# Reshaping a nanobody against a cyclase

The target is a cyclase from Actinomycetota: MTDHASQRVLIEASPEECFQTVIDVESYPDWIDDIKEAKIVAFDDDGRAGDAIFRSAAMGRSSTYTLRYSYGSNPLRVAWRLLEGDIMRRMDGEYEFSEVEGQPGVSQVHYHLEVDLLVRLPSFVKRRVEAKIVHSAVEDLKSRIESASRSSEGSESQPPLMT

The starting nanobody, numbered sequentially: EVQLQASGGGLVQPGGSLRLSCAASGIILSDMVVSWYRQAPGKQREVVATIFPGGEAYYQDSVEGRFTISRDMAKNTVYLQMNSLKPEDTAVYFCNAQTVDRDYREYWGQGTQVTVSS

The predicted pose of the binder on its target:
């Protein structure tokens, strides 16, 4: 039995900017608090992530899982399926990115997730857990993209120490 | 060997409070998903509250705001604080613990009777 959730969010960036942020999977530890490591282990024919391994905090412990990615362009879309996970049987999802008519520089981002955990939970618990995951994911993405725009206007860099 | 010991039930008047305890040996409850279930006479067992290893808790609608699930890691014990008790809370209460990984295990404690009556 698969539980799922979805959410739409408006992000003040183009669909291409949102897409580029999402496909940069090895940067996820920089802005997704629960993801501690992310590594691409196979690339697709276009040089994008094909398979990636993640280590994240889940249920107060470290969890490792491998996702297989696929991409679409009308609409811009990033999708994934679980290949292997230590606490999950399924973690399949997608982002879709589209323009908002009459609002240049604003995207509608639709996030959909299906999660099936090894632990057996009552349906109301599963729904609340999935809703929290989906909500946090879209809020983190929005914050990353909109904060990156503000930071790029006044970014501070530190000089490197001696080699 | 794993054991879960549920205790703390009793007879209480409507509006009263009880604290249930689920103490464990042979497992570490803070690494597990721990739930309190209850079963009233003639009814199916239902989940009341669940606490995840990270400390996040979830409640059935009928008890939210009145019941609090918590834990004491030093005592390897999970609690259910039950406030503003109603006659419909009368049931046998059970604790349940589940592992979260591929080496799945599930453990049940024996029940403790809670009776809310004037």
């Amino acid at each position: 039995m698969t539980d799922h959730a979805s959410q739409r969010v408006l992000i003040e960036a183009s669909p291409e900017e949102c897409f580029q942020t999402v496909i940069d999977v090895e940067s996820y530890p920089d802005w997704i608090d629960d993801i501690k490591e992310a590594k691409i282990v196979a690339f697709d024919d276009d040089g994008r992530a094909g398979d990636a391994i993640f280590r994240s905090a889940a249920m107060g412990r470290s969890s490792t899982y491998t996702l297989r990615y696929s991409y679409g362009s009308n609409p811009l879309r990033v999708a994934w399926r679980l290949l292997e996970g230590d606490i999950m049987r399924r973690m399949d999802g997608e982002y879709e990115f589209s323009e908002v008519e009459g609002q240049p520089g604003v995207s509608q981002v639709h996030y959909h997730l299906e999660v099936d955990l090894l632990v057996r939970l009552p349906s109301f618990v599963k729904r609340r857990v999935e809703a929290k995951i989906v909500h946090s994911a879209v809020e983190d993405l929005k914050s990353r993209i909109e904060s990156a725009s503000r930071s790029s206007e006044g970014s501070e860099s530190q000089p490197p120490l001696m080699t | 060997e794993v054991q879960l010991q549920a205790s703390g039930g009793g007879l209480v008047q409507p509006g009263g409070s009880l604290r249930l305890s689920c103490a464990a040996s042979g497992i570490i409850l803070s690494d597990m998903v721990v739930s309190w279930y209850r079963q009233a006479p003639g009814k199916q067992r239902e989940v009341v509250a669940t606490i995840f290893p990270g400390g996040e808790a979830y409640y059935q609608d009928s008890v939210e705001g009145r019941f609090t699930i918590s834990r004491d890691m030093a005592k390897n014990t999970v609690y259910l604080q039950m406030n503003s008790l109603k006659p419909e809370d009368t049931a046998v209460y059970f604790c349940n613990a589940q592992t979260v990984d591929r080496d799945y295990r599930e453990y049940w404690g024996q029940g403790t009777q809670v009776t809310v009556s004037s």

All structures and binding outcomes here are computed, and none has been measured.

## The CDR2 and CDR3 contacts

If F52A/V100Y/Y104Q is made, the binder is predicted to bind worse. In CDR2, Phe52 covers the target's Met59, Leu121, Val125 and Val129; alanine reaches only Met59. In CDR3, Tyr100 adds the target's Ile87 and Val119, and Gln104 hydrogen-bonds to its Arg120 backbone. Lost hydrophobic coverage may outweigh these gains.

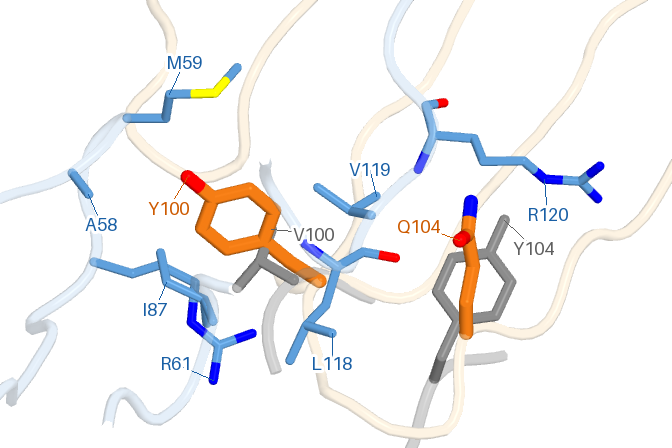
V100Y and Y104Q near target Met59, Arg61 and Arg120, with old side chains gray, new ones orange and target residues blue. In every panel, a dashed line is a polar contact in that particular model; the text follows the consensus of the predictions, so the two can differ.

Under E56M/Y59D/R102T, modelled binding is strongly disfavoured. Originally, Glu56 forms a salt bridge with the target's Lys132, Tyr59's backbone bonds to its Arg128, and Arg102 bonds to its Gly85 backbone. Methionine cannot supply that salt bridge, but no reliable complex emerges to show what matters.

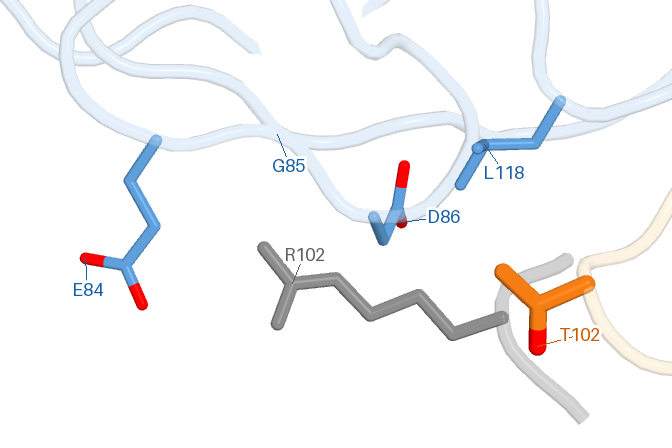
R102T near target Gly85, Asp86 and Leu118.

Next to the best design so far, Y58L/Y59Q is predicted to bind far worse, with no dependable placement. Tyr58's ring lies against Val125, Arg128 and Val129 on a target helix, which leucine may cover poorly.

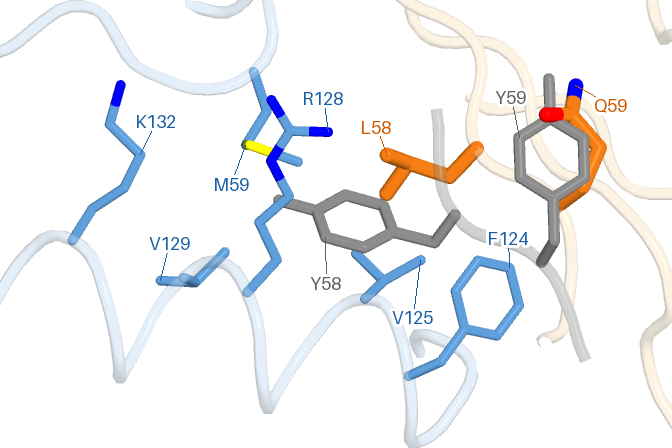
Y58L and Y59Q near target Val125, Arg128 and Val129.

Carrying P53L/Y58M, the modelled complex appears far less stable, and its arrangement is uncertain. This candidate gives up the same ring and also the rigid Pro53, which rests against the target's Met59. Either loss could be responsible.

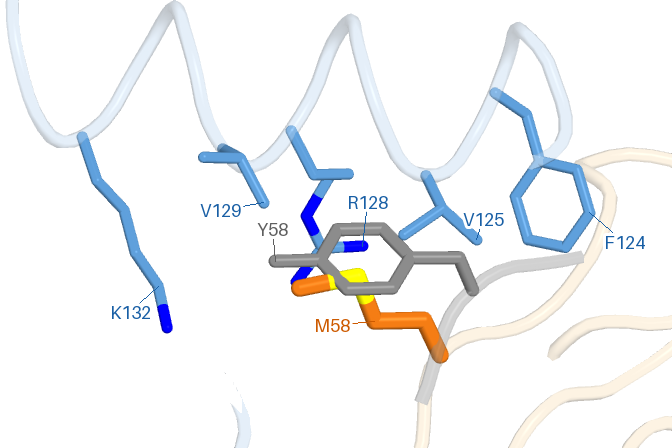
Y58M near target Val125, Arg128 and Val129.

With G54F/R102F, predicted binding gets much worse. Gly54 only grazes the target's Met59 and Gly60, while phenylalanine cannot make Arg102's side-chain hydrogen bond. Without a trustworthy model, the effect of either new ring stays unclear.

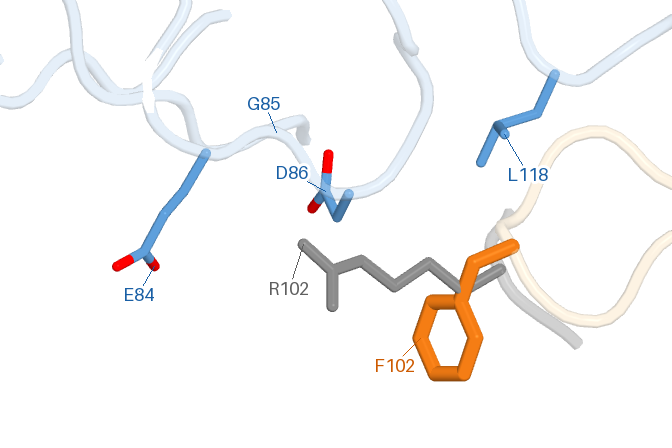
R102F near target Gly85, Asp86 and Leu118.

Once E56N/Y59E/D101N is made, the binder is expected to grip more loosely. Neutral Asn56 loses the salt bridge to the target's Lys132, and Pro53 and Val100 slip off its Met59, both plausible costs. Glu59 keeps the backbone bond to the target's Arg128, and position 101 remains peripheral.

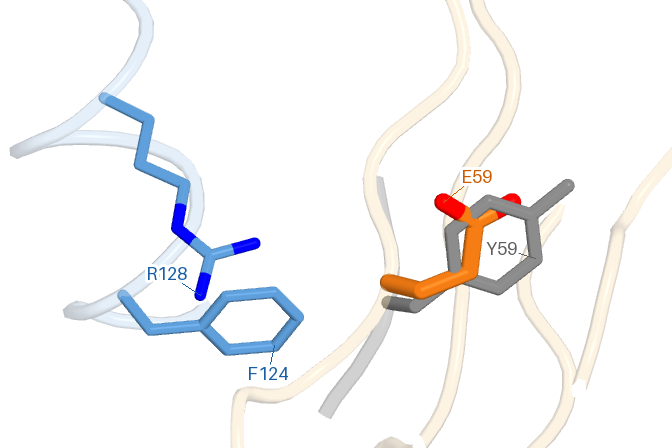
Y59E near target Phe124 and Arg128.

If F52S/Y59F is made, predicted binding is far weaker, and no convincing complex forms. Small, polar serine seems ill suited to the hydrophobic patch under Phe52, although Tyr59 loses its hydroxyl too.

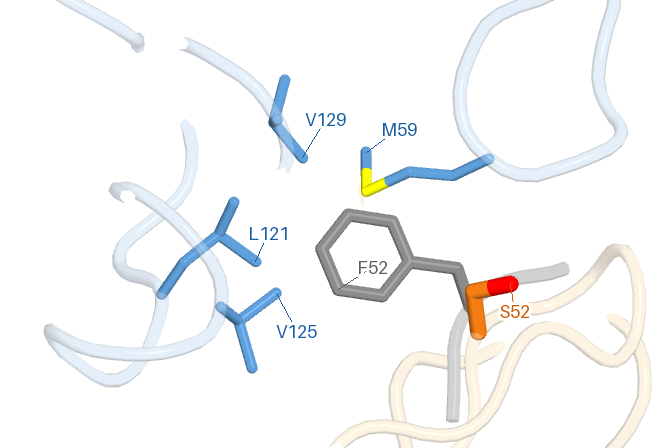
F52S near target Met59, Leu121, Val125 and Val129.

Under F52Q/D101G/Y104R, the computed interaction is heavily disfavoured, with no reliable structure. Glutamine brings polarity to that same patch, glycine may loosen CDR3, and arginine puts a like charge where Tyr104 meets the target's Arg120. Any of these might hurt.

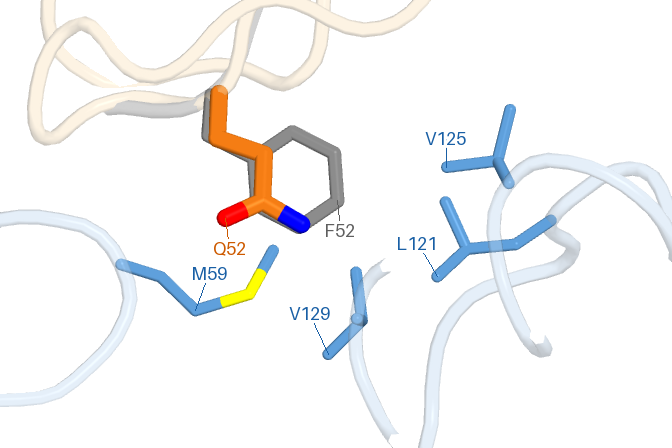
F52Q near target Met59, Leu121, Val125 and Val129.

Next to the best design so far, still the starting one, Y58F is predicted to bind worse. The ring keeps its helix contacts, but Pro53 and Val100 lose the target's Met59. The contacts do not explain why removing a hydroxyl does this.

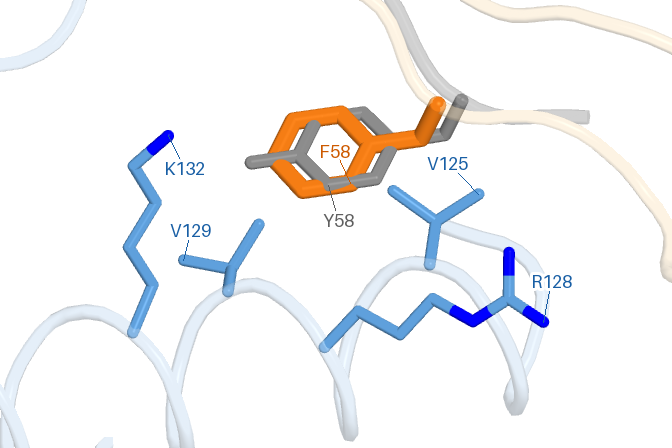
Y58F near target Val125, Arg128 and Val129.

Carrying Y58S/Q98M, the predicted complex appears much less stable and cannot be placed reliably. Serine probably leaves the target helix uncovered, while methionine lacks the amide that lets Gln98 bond to the target's Arg120 backbone.

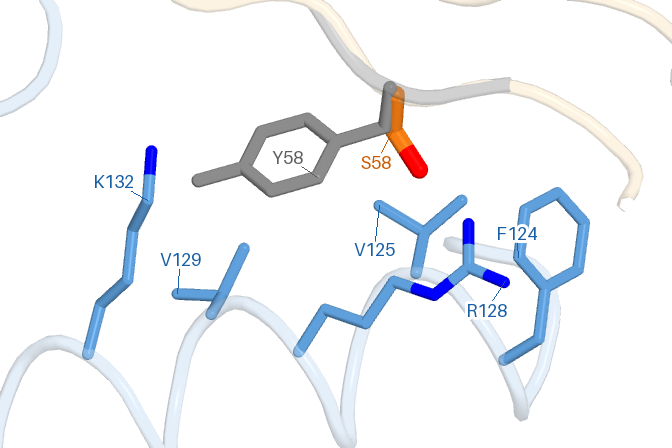
Y58S, overlaid on the earlier design's pose, near target Val125, Arg128 and Val129.

## The target loops around Met59 and Val119

With V100F, predicted binding gets better, and the change is carried forward. Valine contacts the target's Met59 and Arg61; phenylalanine also reaches Ile87, Leu117 and Val119, and its backbone bonds to Arg61. Filling this largely hydrophobic space apparently outweighs the loss of the Glu56 salt bridge and Arg102's bond to target Gly85. Tyr100 reached similarly, so its companion changes may have masked a benefit.

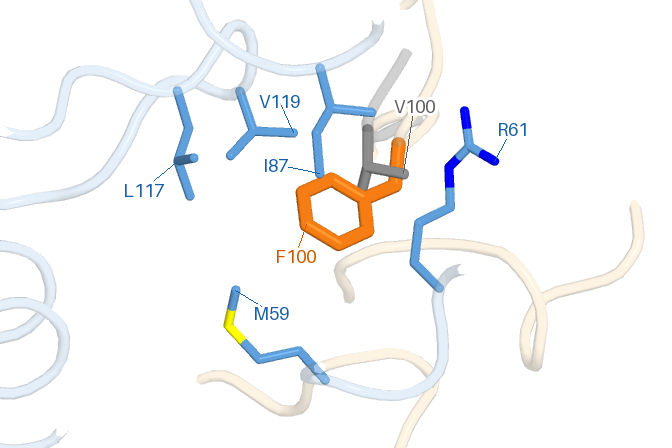
V100F among target Met59, Arg61, Ile87, Leu117 and Val119.

Once F52L/G54L/E56Y is added, the binder is expected to grip more tightly, making this the best design so far. The binder shifts, and Leu52 touches the target's Gly60 and Val125 in place of Phe52's broader patch. Leu54 lies against target Ala57, Gly60 and Arg61, its backbone bond moving from Met59 to Gly60. Tyr56 trades glutamate's contact with target Met59 for Ala57, Gly60 and a hydrogen bond to Asp34. The trio seems to fit this loop better, though no single change can take the credit.

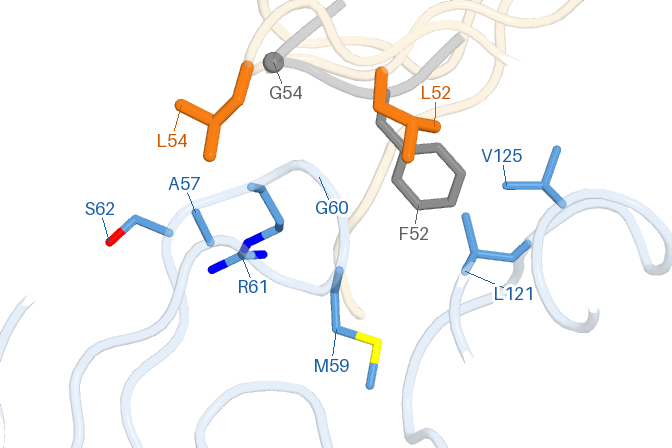
F52L and G54L near target Ala57, Gly60, Arg61 and Val125.

## Around the target's Arg128 and Asp86

If Y59A/R102I is made, the binder is predicted to bind better, and both changes stay. Ala59 preserves the backbone bond to the target's Arg128. Ile102 only brushes the target, giving up arginine's contact with Leu118 and its bond to the Asp86 backbone. The gain may be indirect: the binder's Glu64 now pairs with Arg128, Gln60 meets Phe124, and Val33 meets Leu121.

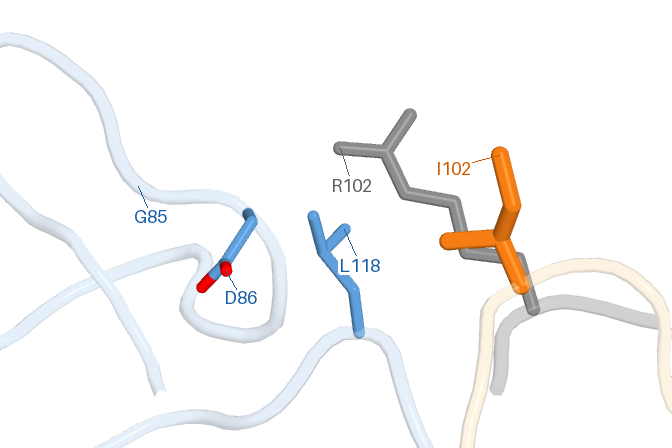
R102I near target Gly85, Asp86 and Leu118.

Under Y58F, modelled binding is now essentially unaffected, so Tyr58 stays. Phenylalanine retains the target's Phe124, Val125 and Arg128 and adds Val129, without evident benefit. The same change hurt earlier, suggesting that the hydroxyl's value depends on its surroundings.

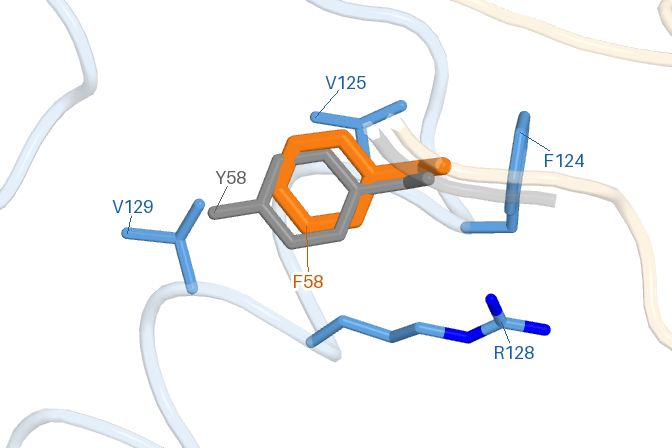
Y58F near target Phe124, Val125, Arg128 and Val129.

Next to the best design so far, A59I is predicted to bind about equally well, so Ala59 stays. Both residues bond to the target's Arg128 through the backbone, which probably explains why extra bulk adds nothing.

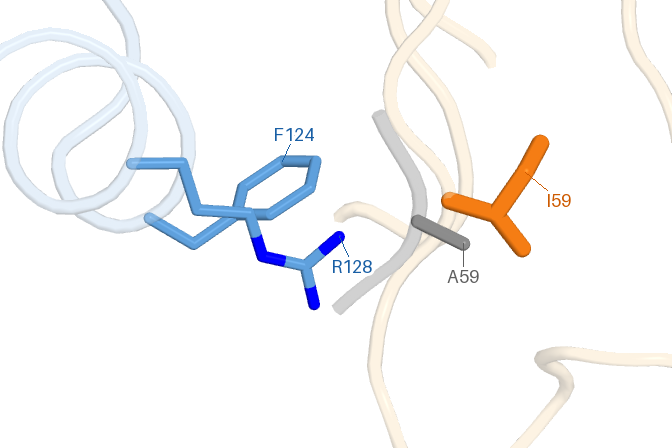
A59I near target Phe124 and Arg128.

## What this target wants

The best design carries F52L/G54L/E56Y/Y59A/V100F/R102I and is predicted to bind far better than the start, with a confidently modelled interface: EVQLQASGGGLVQPGGSLRLSCAASGIILSDMVVSWYRQAPGKQREVVATILPLGYAYAQDSVEGRFTISRDMAKNTVYLQMNSLKPEDTAVYFCNAQTFDIDYREYWGQGTQVTVSS

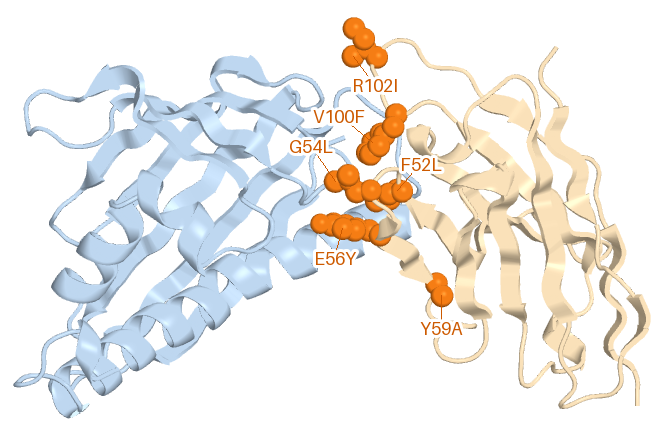
The final complex, target pale blue and binder pale orange, with changed side chains as orange spheres.

The predictions favour phenylalanine at binder position 100, among the target's Met59, Arg61, Val119 and Leu121. In CDR2 they favour Leu52, Leu54 and Tyr56 as a set, hugging the target's Ala57–Arg61 loop and reaching its Asp34.

On the target helix, they favour an aromatic ring at binder position 58, preferably tyrosine, with the acidic framework residues Asp61 and Glu64 pairing with the target's Arg128. Position 59 contributes its backbone and can be small, and position 102 need not be charged.

Avoid very small or polar residues at 52 and non-aromatic ones at 58. Every such candidate has weaker predicted binding, although each also carries other changes.